Side chains at the interface of a nanobody and a bacterial DUF1330 protein

The starting design is a 120-residue nanobody modelled against a bacterial DUF1330 domain-containing protein, where it lies across a helical face and the neighbouring strands. Every structure and binding effect described here is a computational prediction, not a measurement.

Target: MLFLYIENVNNLNMKKGYWNGQVFEIKNEEKWNNYLSKYTEIAKKHLENNTGNFVPIFAGQPMGKIQGANLMFAALVEFNSLQEALDCFKGEEYQSAFAELGENPEEAVIRNLSIFEGG

Starting binder: QVQLQESGGGLVQAGGSLRLSCAASGSIDFILSMGWYRQAPGKQRELVAAINFLGYKNYANSVKGRFTISRDNAANTVYLQMNSLKPEDTAVYYCNVLERLRNGRGKDYWGQGTQVTVSS

A model of the two together, with the target as the first chain:
């Protein structure tokens, strides 16, 4: 009984989903700007509709390097759940933005884009 | 809440340059966008330039190649470098900040405006 209660409490804890982006180098500024233009429209739609998804909670340039690769910029975007974060990534609007980076995105930008569940 | 301090306007001859700055202070959750709008007498307020939280810059067609927007995130300050100024750039320039509130809604803040006058 207590074991089932603990599992139920953990399931009710509605963990958030996250996109973590880390940009190291922009190799093709035109493609990167076209991507950002479409990305910005997606963010505006979520803001205007008050969806609770696609919420930027952190974005910026590092004040200095402590260790590791030279990071130009990082952002953390929050979603209501891991599934919402995955659905957005797989969705037509984001895939249209992603396509702006070309068939080989690493020719446009050197970055990590990763999806996490947190909480 | 959010207070905007604008500076840098004035009178300049055609072909000259001006640099506008706008510092945001107060209780700020997250700045989605900072930028500049302008309004000439008898005309609608129009976007001049904006920079968003990802660094994406958007310019009005009439100022592309002449104006440059930049942002100092540590100081919550946006700058507009205006080069090759023309008499048609004469207007009141307004700083704009779009904040994302904790409830997820956006809120616009506007500066009081700074006059830019370009003489021929």
């Amino acid at each position: 009984m207590l074991f089932l209660y603990i599992e139920n409490v953990n399931n009710l804890n509605m963990k958030k989903g996250y996109w973590n982006g880390q940009v190291f180098e922009i190799k093709n500024e035109e493609k990167w700007n076209n991507y950002l233009s479409k990305y910005t429209e997606i963010a505006k739609k979520h803001l205007e509709n008050n969806t609770g998804n696609f919420v930027p909670i952190f974005a910026g340039q590092p004040m200095g390097k402590i260790q590791g690769a030279n990071l130009m910029f990082a952002a953390l975007v929050e979603f209501n759940s891991l599934q919402e974060a995955l659905d957005c990534f797989k969705g037509e609007e984001y895939q249209s933005a992603f396509a702006e980076l070309g068939e080989n995105p690493e020719e446009a930008v050197i970055r990590n884009l990763s999806i996490f569940e947190g909480g | 809440q959010v207070q905007l301090q604008e500076s840098g306007g004035g009178l300049v001859q055609a072909g000259g340059s001006l640099r506008l700055s706008c510092a945001a202070s107060g209780s700020i959750d997250f700045i989605l966008s900072m930028g500049w709008y302008r309004q000439a007498p008898g005309k609608q307020r129009e976007l001049v330039a904006a920079i968003n939280f990802l660094g994406y810059k958007n310019y009005a067609n009439s100022v592309k190649g002449r104006f440059t927007i930049s942002r100092d995130n540590a100081a919550n300050t946006v700058y507009l470098q205006m080069n090759s100024l023309k008499p048609e750039d004469t207007a009141v320039y307004y700083c704009n900040v779009l904040e994302r509130l904790r409830n997820g809604r956006g809120k616009d803040y506007w500066g009081q405006g700074t006059q830019v006058t370009v003489s021929s």

Numbering is sequential along each chain and follows no antibody scheme. In the binder's CDR1 loop, Phe30 rests on target Pro56, Ile57 and Phe58, and Leu32 on target Leu47 and Pro56. In CDR2, Asn52 hydrogen-bonds to target Thr40, Phe53 meets a strand, and Leu54 and Tyr56 reach the helical face. In CDR3, Arg100 leans on target Val55. Each variant is made from, and compared with, the parent sequence, meaning the best design so far.

Problem 1. Binder Leu32 touches target Leu47 and Pro56, while binder Arg105 grazes target Leu47 and Asn50. Does L32P/R105N hurt binding?

Solution. Yes, predicted binding suffers greatly, and no reliable placement emerges. Proline may distort CDR1, though the two substitutions cannot be judged separately. The parent sequence stands.

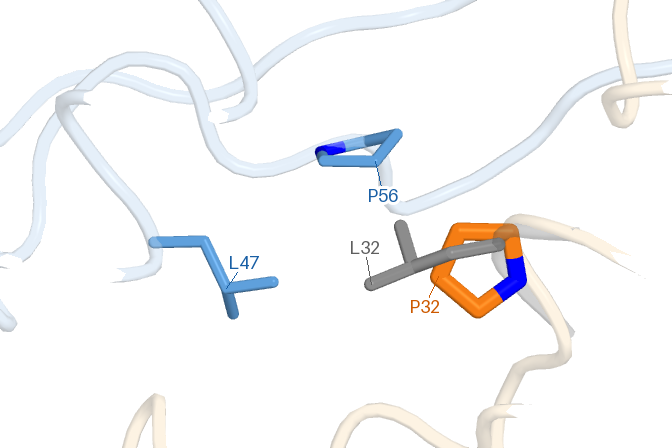
L32P is overlaid on the parent's pose beside target Leu47 and Pro56, with the old side chain gray, the new one orange and target residues blue. Here and below, any dashes link polar atoms that lie close in one sampled model; the text counts only contacts that most of the models share.

Problem 2. Binder Phe53 lies against target Pro56 and Ala59, and binder Leu54 against target Leu36, Tyr39 and Phe73. Is F53Y/L54I bad news for binding?

Solution. No, the prediction is good news, and both substitutions are kept. Each position retains its partners, and binder Tyr56 gains contact with target Asn33. Keeping a ring beside an aliphatic group while adjusting their shapes may refine the fit, but neither change can take the credit alone.

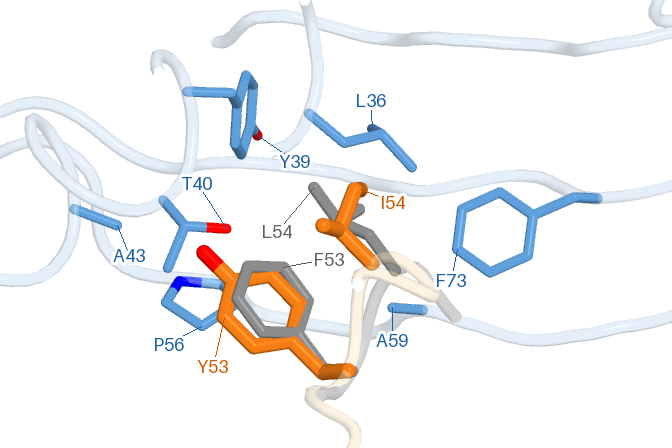
F53Y/L54I is shown with target Leu36, Tyr39, Pro56, Ala59 and Phe73.

Problem 3. Binder Phe30 covers target Pro56 through Phe58. Binder Tyr56 touches target Asn33, Leu36, Ser37 and Thr40, hydrogen-bonding to the serine. Is it true that F30L/Y56S would leave binding unaffected?

Solution. No, predicted binding drops sharply, leaving no convincing complex. Losing two aromatic rings probably removes too much packing surface.

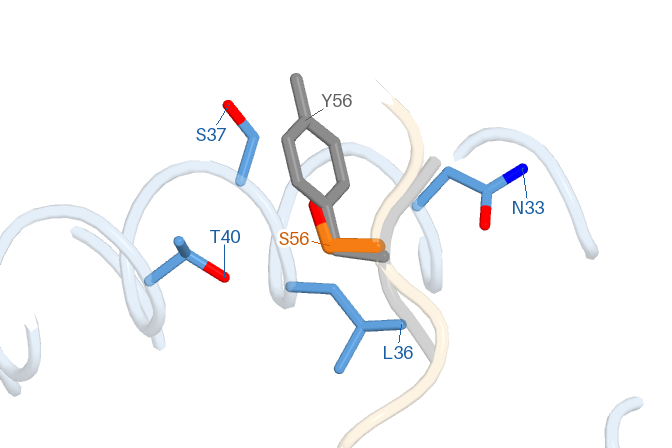
Y56S is shown with target Asn33, Leu36, Ser37 and Thr40.

Problem 4. Binder Leu32 sits against target Leu47 and Pro56. Is the L32W variant a weaker or stronger partner?

Solution. Stronger, the prediction suggests, and L32W joins the parent sequence. The tryptophan lies on target Ala43, Lys44 and Leu47, and binder Arg100 now reaches that leucine too. The broad indole ring seems to cover more of the helix than leucine can.

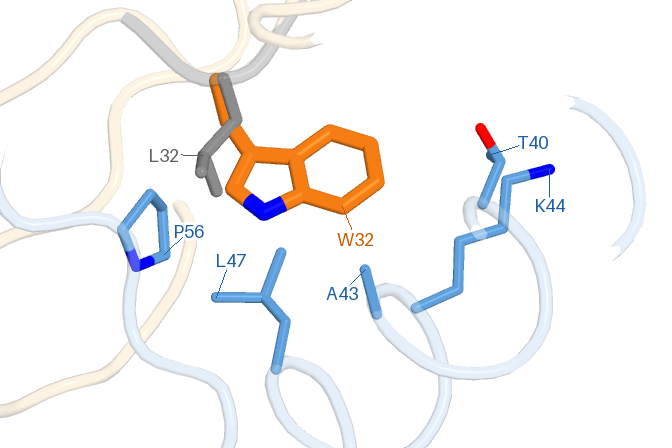
L32W is shown with target Ala43, Lys44, Leu47 and Pro56.

Problem 5. Binder Tyr56 rests on target Leu36, Ser37 and Thr40. With Y56P, is binding tightened or loosened?

Solution. Greatly loosened in the model, which finds no dependable pose. Proline cannot supply tyrosine's flat surface and may also strain the backbone.

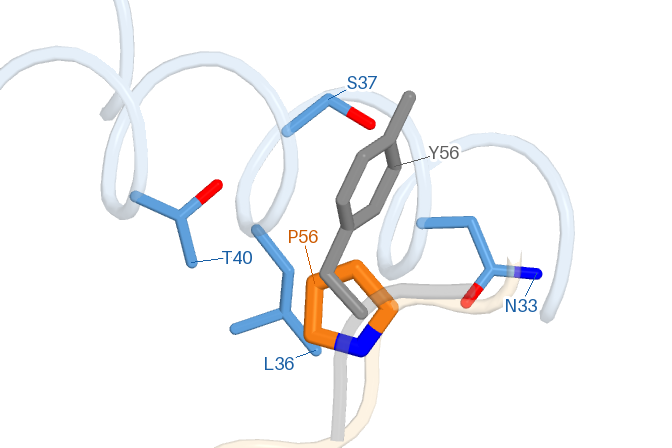
Y56P is shown with target Asn33, Leu36, Ser37 and Thr40.

Problem 6. Binder Tyr53 touches target Pro56 and Ala59, and binder Asn103 makes a backbone hydrogen bond to target Asn50. Would Y53L/N103G strengthen the grip?

Solution. No, the predicted grip is far weaker. Leucine keeps both partners, but glycine lacks the hydrogen bond. Binder Ile54 loses target Phe73, while binder Asn73 picks up target Ala59 and Gly60. This suggests a shifted binder, and either substitution could be responsible.

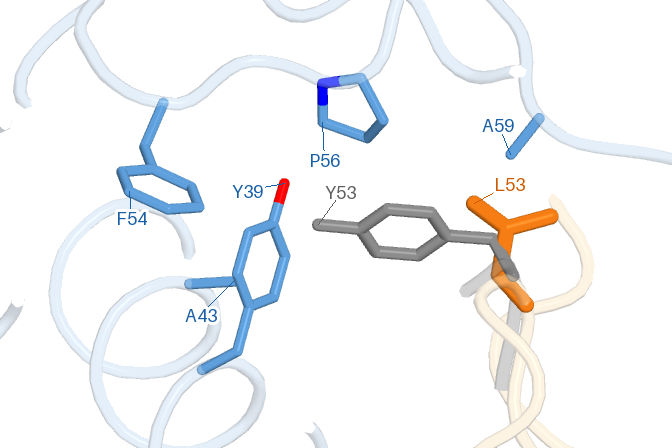
Y53L is shown with target Tyr39, Pro56 and Ala59.

Problem 7. Binder Phe30 contacts target Pro56 and Phe58, and binder Ile54 contacts target Leu36, Tyr39 and Phe73. Does F30M/I54T hurt binding?

Solution. Yes, it hurts predicted binding. Methionine keeps only target Pro56, and threonine only target Tyr39. A flexible chain may be a poor replacement for a ring, and threonine is probably too small and polar for this hydrophobic patch.

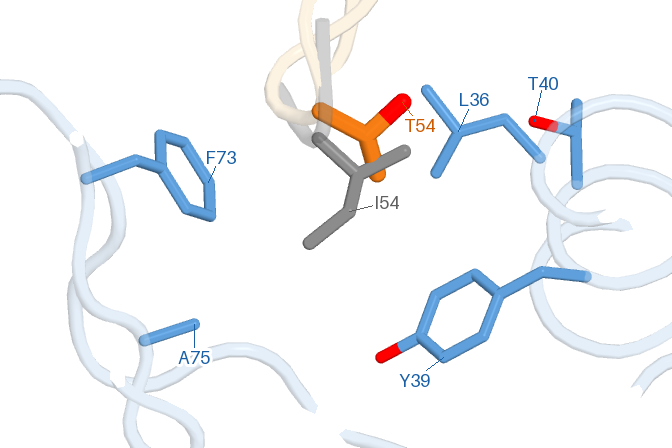
I54T is shown with target Leu36, Tyr39 and Phe73.

Problem 8. The ring of binder Tyr53 lies on target Pro56 and Ala59. Is Y53D bad news for binding?

Solution. Yes, the prediction is very bad news. Aspartate keeps target Ala59 but loses Pro56, and new contacts from binder Asn73 to target Ala59 and Gly60 do not compensate. A short, charged group likely suits this nonpolar surface poorly.

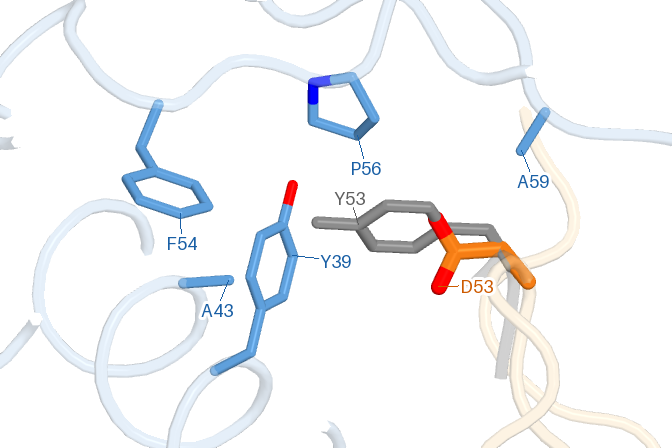
Y53D is shown with target Tyr39, Pro56 and Ala59.

Problem 9. Glutamate is one carbon longer than aspartate. Is it true that Y53E, replacing the same ring on target Pro56 and Ala59, would leave binding unaffected?

Solution. No, computed binding falls steeply. Glutamate also holds only target Ala59. Binder Asn73 gains the same contacts, binder Trp32 loses target Ala43, and binder Arg100 trades target Leu47 for Pro56. Extra length apparently cannot make a carboxylate do a ring's work.

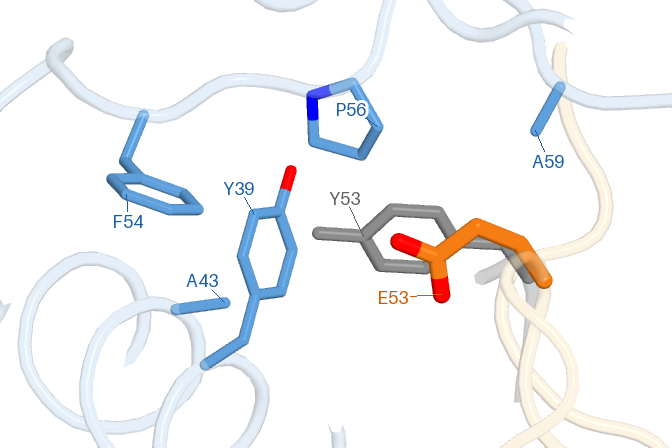
Y53E is shown with target Ala43, Pro56 and Ala59.

Problem 10. Binder Trp32 spans target Ala43, Lys44 and Leu47, and binder Asn52 hydrogen-bonds to target Thr40. Is W32M/N52T a weaker or stronger partner?

Solution. Weaker, as modelled. Methionine touches target Leu47 and Pro56, as the original leucine does, and the new threonine only brushes target Thr40. Reduced helix coverage and the missing hydrogen bond may both contribute.

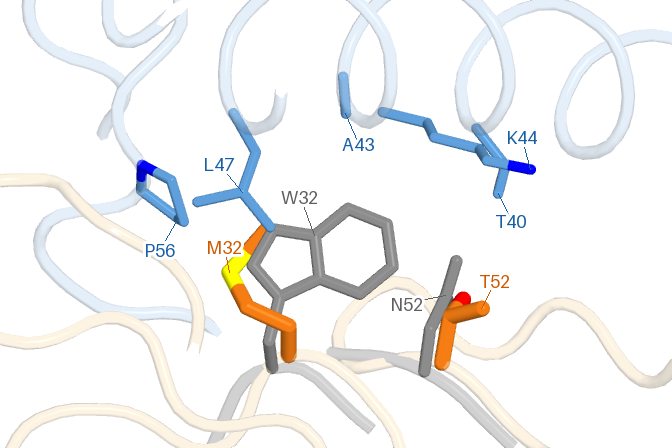
W32M/N52T is shown with target Thr40, Ala43, Lys44, Leu47 and Pro56.

Problem 11. Binder Trp32 covers target Ala43, Lys44 and Leu47, while binder Gly104 skims target Leu47 and Asn50. With W32Y/G104N, is binding tightened or loosened?

Solution. Loosened, by the look of the prediction. Tyrosine meets target Ala43, Leu47 and Pro56 and hydrogen-bonds to the alanine's backbone, while asparagine reaches target Val55. Losing target Lys44 may matter, but the contacts do not clearly explain the decline.

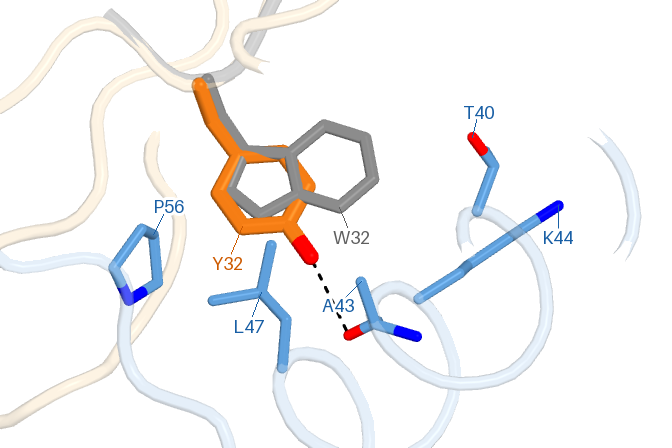
W32Y is shown with target Ala43, Lys44, Leu47 and Pro56.

Problem 12. Binder Arg100 lies along target Leu47 and Val55. Would R100Y strengthen the grip?

Solution. No, it weakens the predicted grip. Tyrosine touches the same residues, so the contacts leave the result unexplained.

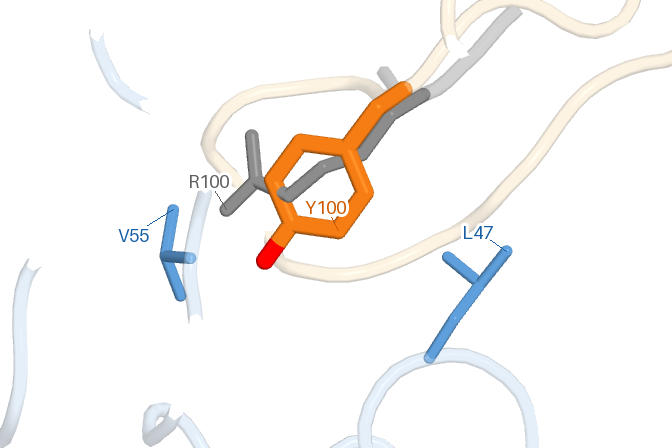
R100Y is shown with target Leu47 and Val55.

Problem 13. Binder Arg105 makes only glancing contact with target Leu47 and Asn50. Does R105Y hurt binding?

Solution. No, predicted binding is essentially unchanged, and the parent sequence is retained. Tyrosine finds no lasting partner, and the arginine probably has little to lose in this setting.

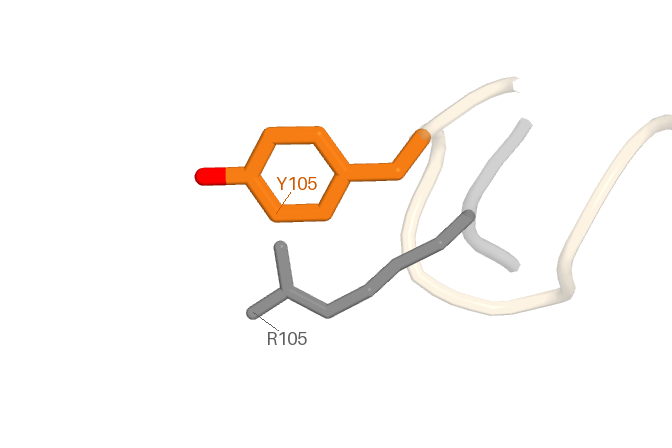
R105Y is shown with the parent overlaid on the variant's pose and no target residue near enough to draw.

Problem 14. Binder Ile54 nestles among target Leu36, Tyr39 and Phe73, while binder Arg105 grazes target Leu47 and Asn50. Is I54K/R105T bad news for binding?

Solution. Yes, predicted binding is far poorer, with no trustworthy pose. Since binder position 105 tolerates tyrosine, the likelier cause is lysine's charge among hydrophobic groups, though this variant does not isolate it.

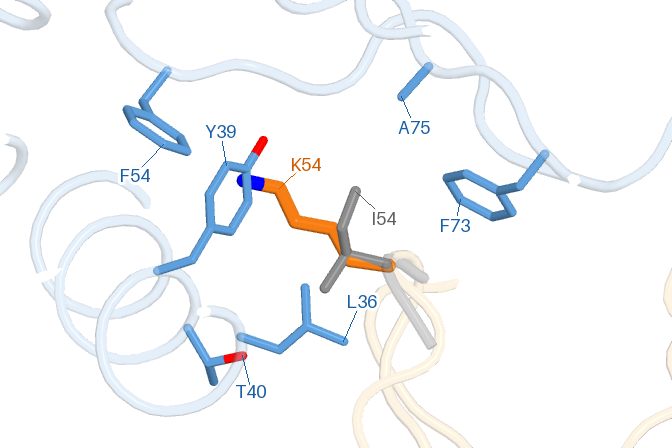
I54K is overlaid on the parent's pose beside target Leu36, Tyr39 and Phe73.

Problem 15. Binder Asn52 hydrogen-bonds to target Thr40, and binder Tyr53 rests on target Pro56 and Ala59. Is it true that N52K/Y53G would leave binding unaffected?

Solution. No, computed binding drops heavily, and the binder's placement becomes uncertain. Glycine removes the ring and may slacken CDR2, while lysine may be too long to reproduce the hydrogen bond.

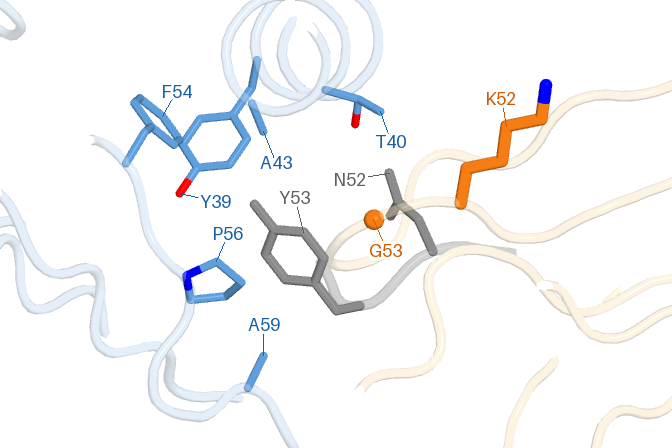
N52K/Y53G is shown with target Thr40, Pro56 and Ala59.

Problem 16. Y53I puts a branched, nonpolar side chain where binder Tyr53 meets target Pro56 and Ala59. Is this variant a weaker or stronger partner?

Solution. Much weaker, according to the prediction. Isoleucine keeps only target Ala59, and binder Trp32 loses target Lys44, although binder Asn73 gains target Ala59, Gly60 and Gln61. Hydrophobicity alone seems insufficient, which points to the ring's shape and reach.

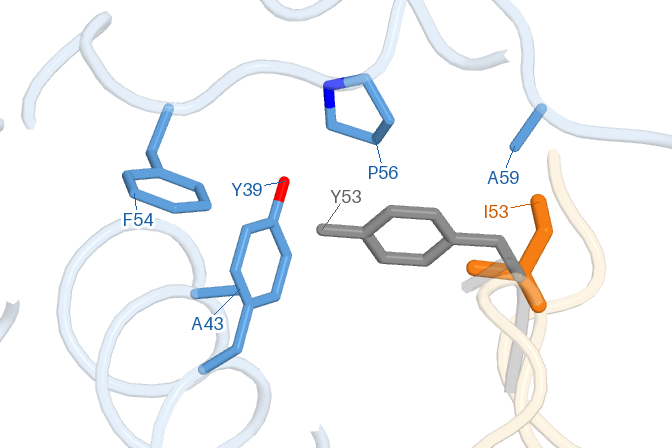
Y53I is shown with target Tyr39, Pro56 and Ala59.

Problem 17. Binder Arg102 has no stable contact with the target, and binder Gly104 only skims target Leu47 and Asn50. With R102P/G104R, is binding tightened or loosened?

Solution. Tightened, as modelled, and both substitutions are kept. Binder Arg104 rests on target Val55 and forms a salt bridge with target Glu78, while binder Arg105 settles against target Asn50. The charge pair is a plausible cause, but proline, despite having no steady partner, may help by stiffening CDR3.

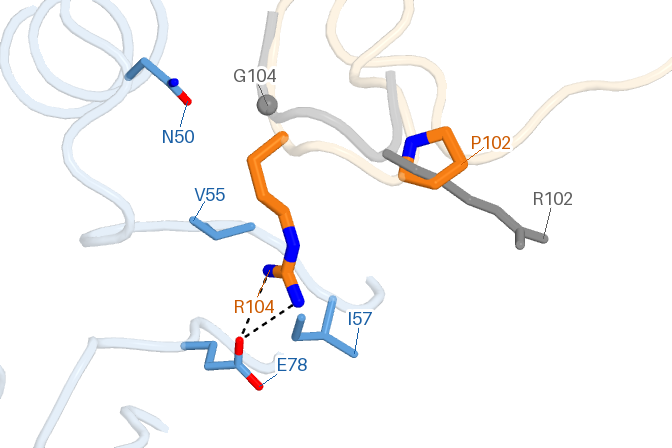
R102P/G104R is shown with target Asn50, Val55, Ile57 and Glu78.

The best design overall is L32W/F53Y/L54I/R102P/G104R. Its predicted binding is far better than the starting design's, and its interface is modelled with confidence.

Final binder: QVQLQESGGGLVQAGGSLRLSCAASGSIDFIWSMGWYRQAPGKQRELVAAINYIGYKNYANSVKGRFTISRDNAANTVYLQMNSLKPEDTAVYYCNVLERLPNRRGKDYWGQGTQVTVSS

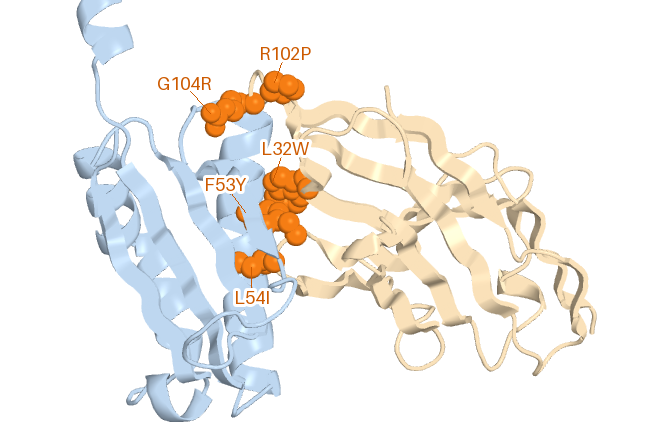
The final complex is shown with the target pale blue, the binder pale orange and the side chains that differ from the start as orange spheres.

The predictions favor broad aromatic and nonpolar coverage of this target's helical face and strands. The clearest preferences are tryptophan at binder position 32, over target Ala43, Lys44 and Leu47, and an aromatic ring at binder position 53, over target Pro56 and Ala59. They also favor keeping binder Tyr56 against target Leu36, Ser37 and Thr40, and binder Arg100 against target Leu47 and Val55, where in the final design it also hydrogen-bonds to the backbone of target Pro56.

Paired substitutions give less direct support to binder Phe30 on the strand, binder Asn52 bonded to target Thr40, and an aliphatic side chain at binder position 54 among target Leu36, Tyr39 and Phe73. The same holds for binder Arg104 facing target Glu78, accompanied by binder Pro102.

On the binder, the predictions argue against proline at 32 or 56, acidic or aliphatic replacements at 53, and polar or charged groups at 54. They favor preserving this core, since contacts gained elsewhere do not make up for disturbing it.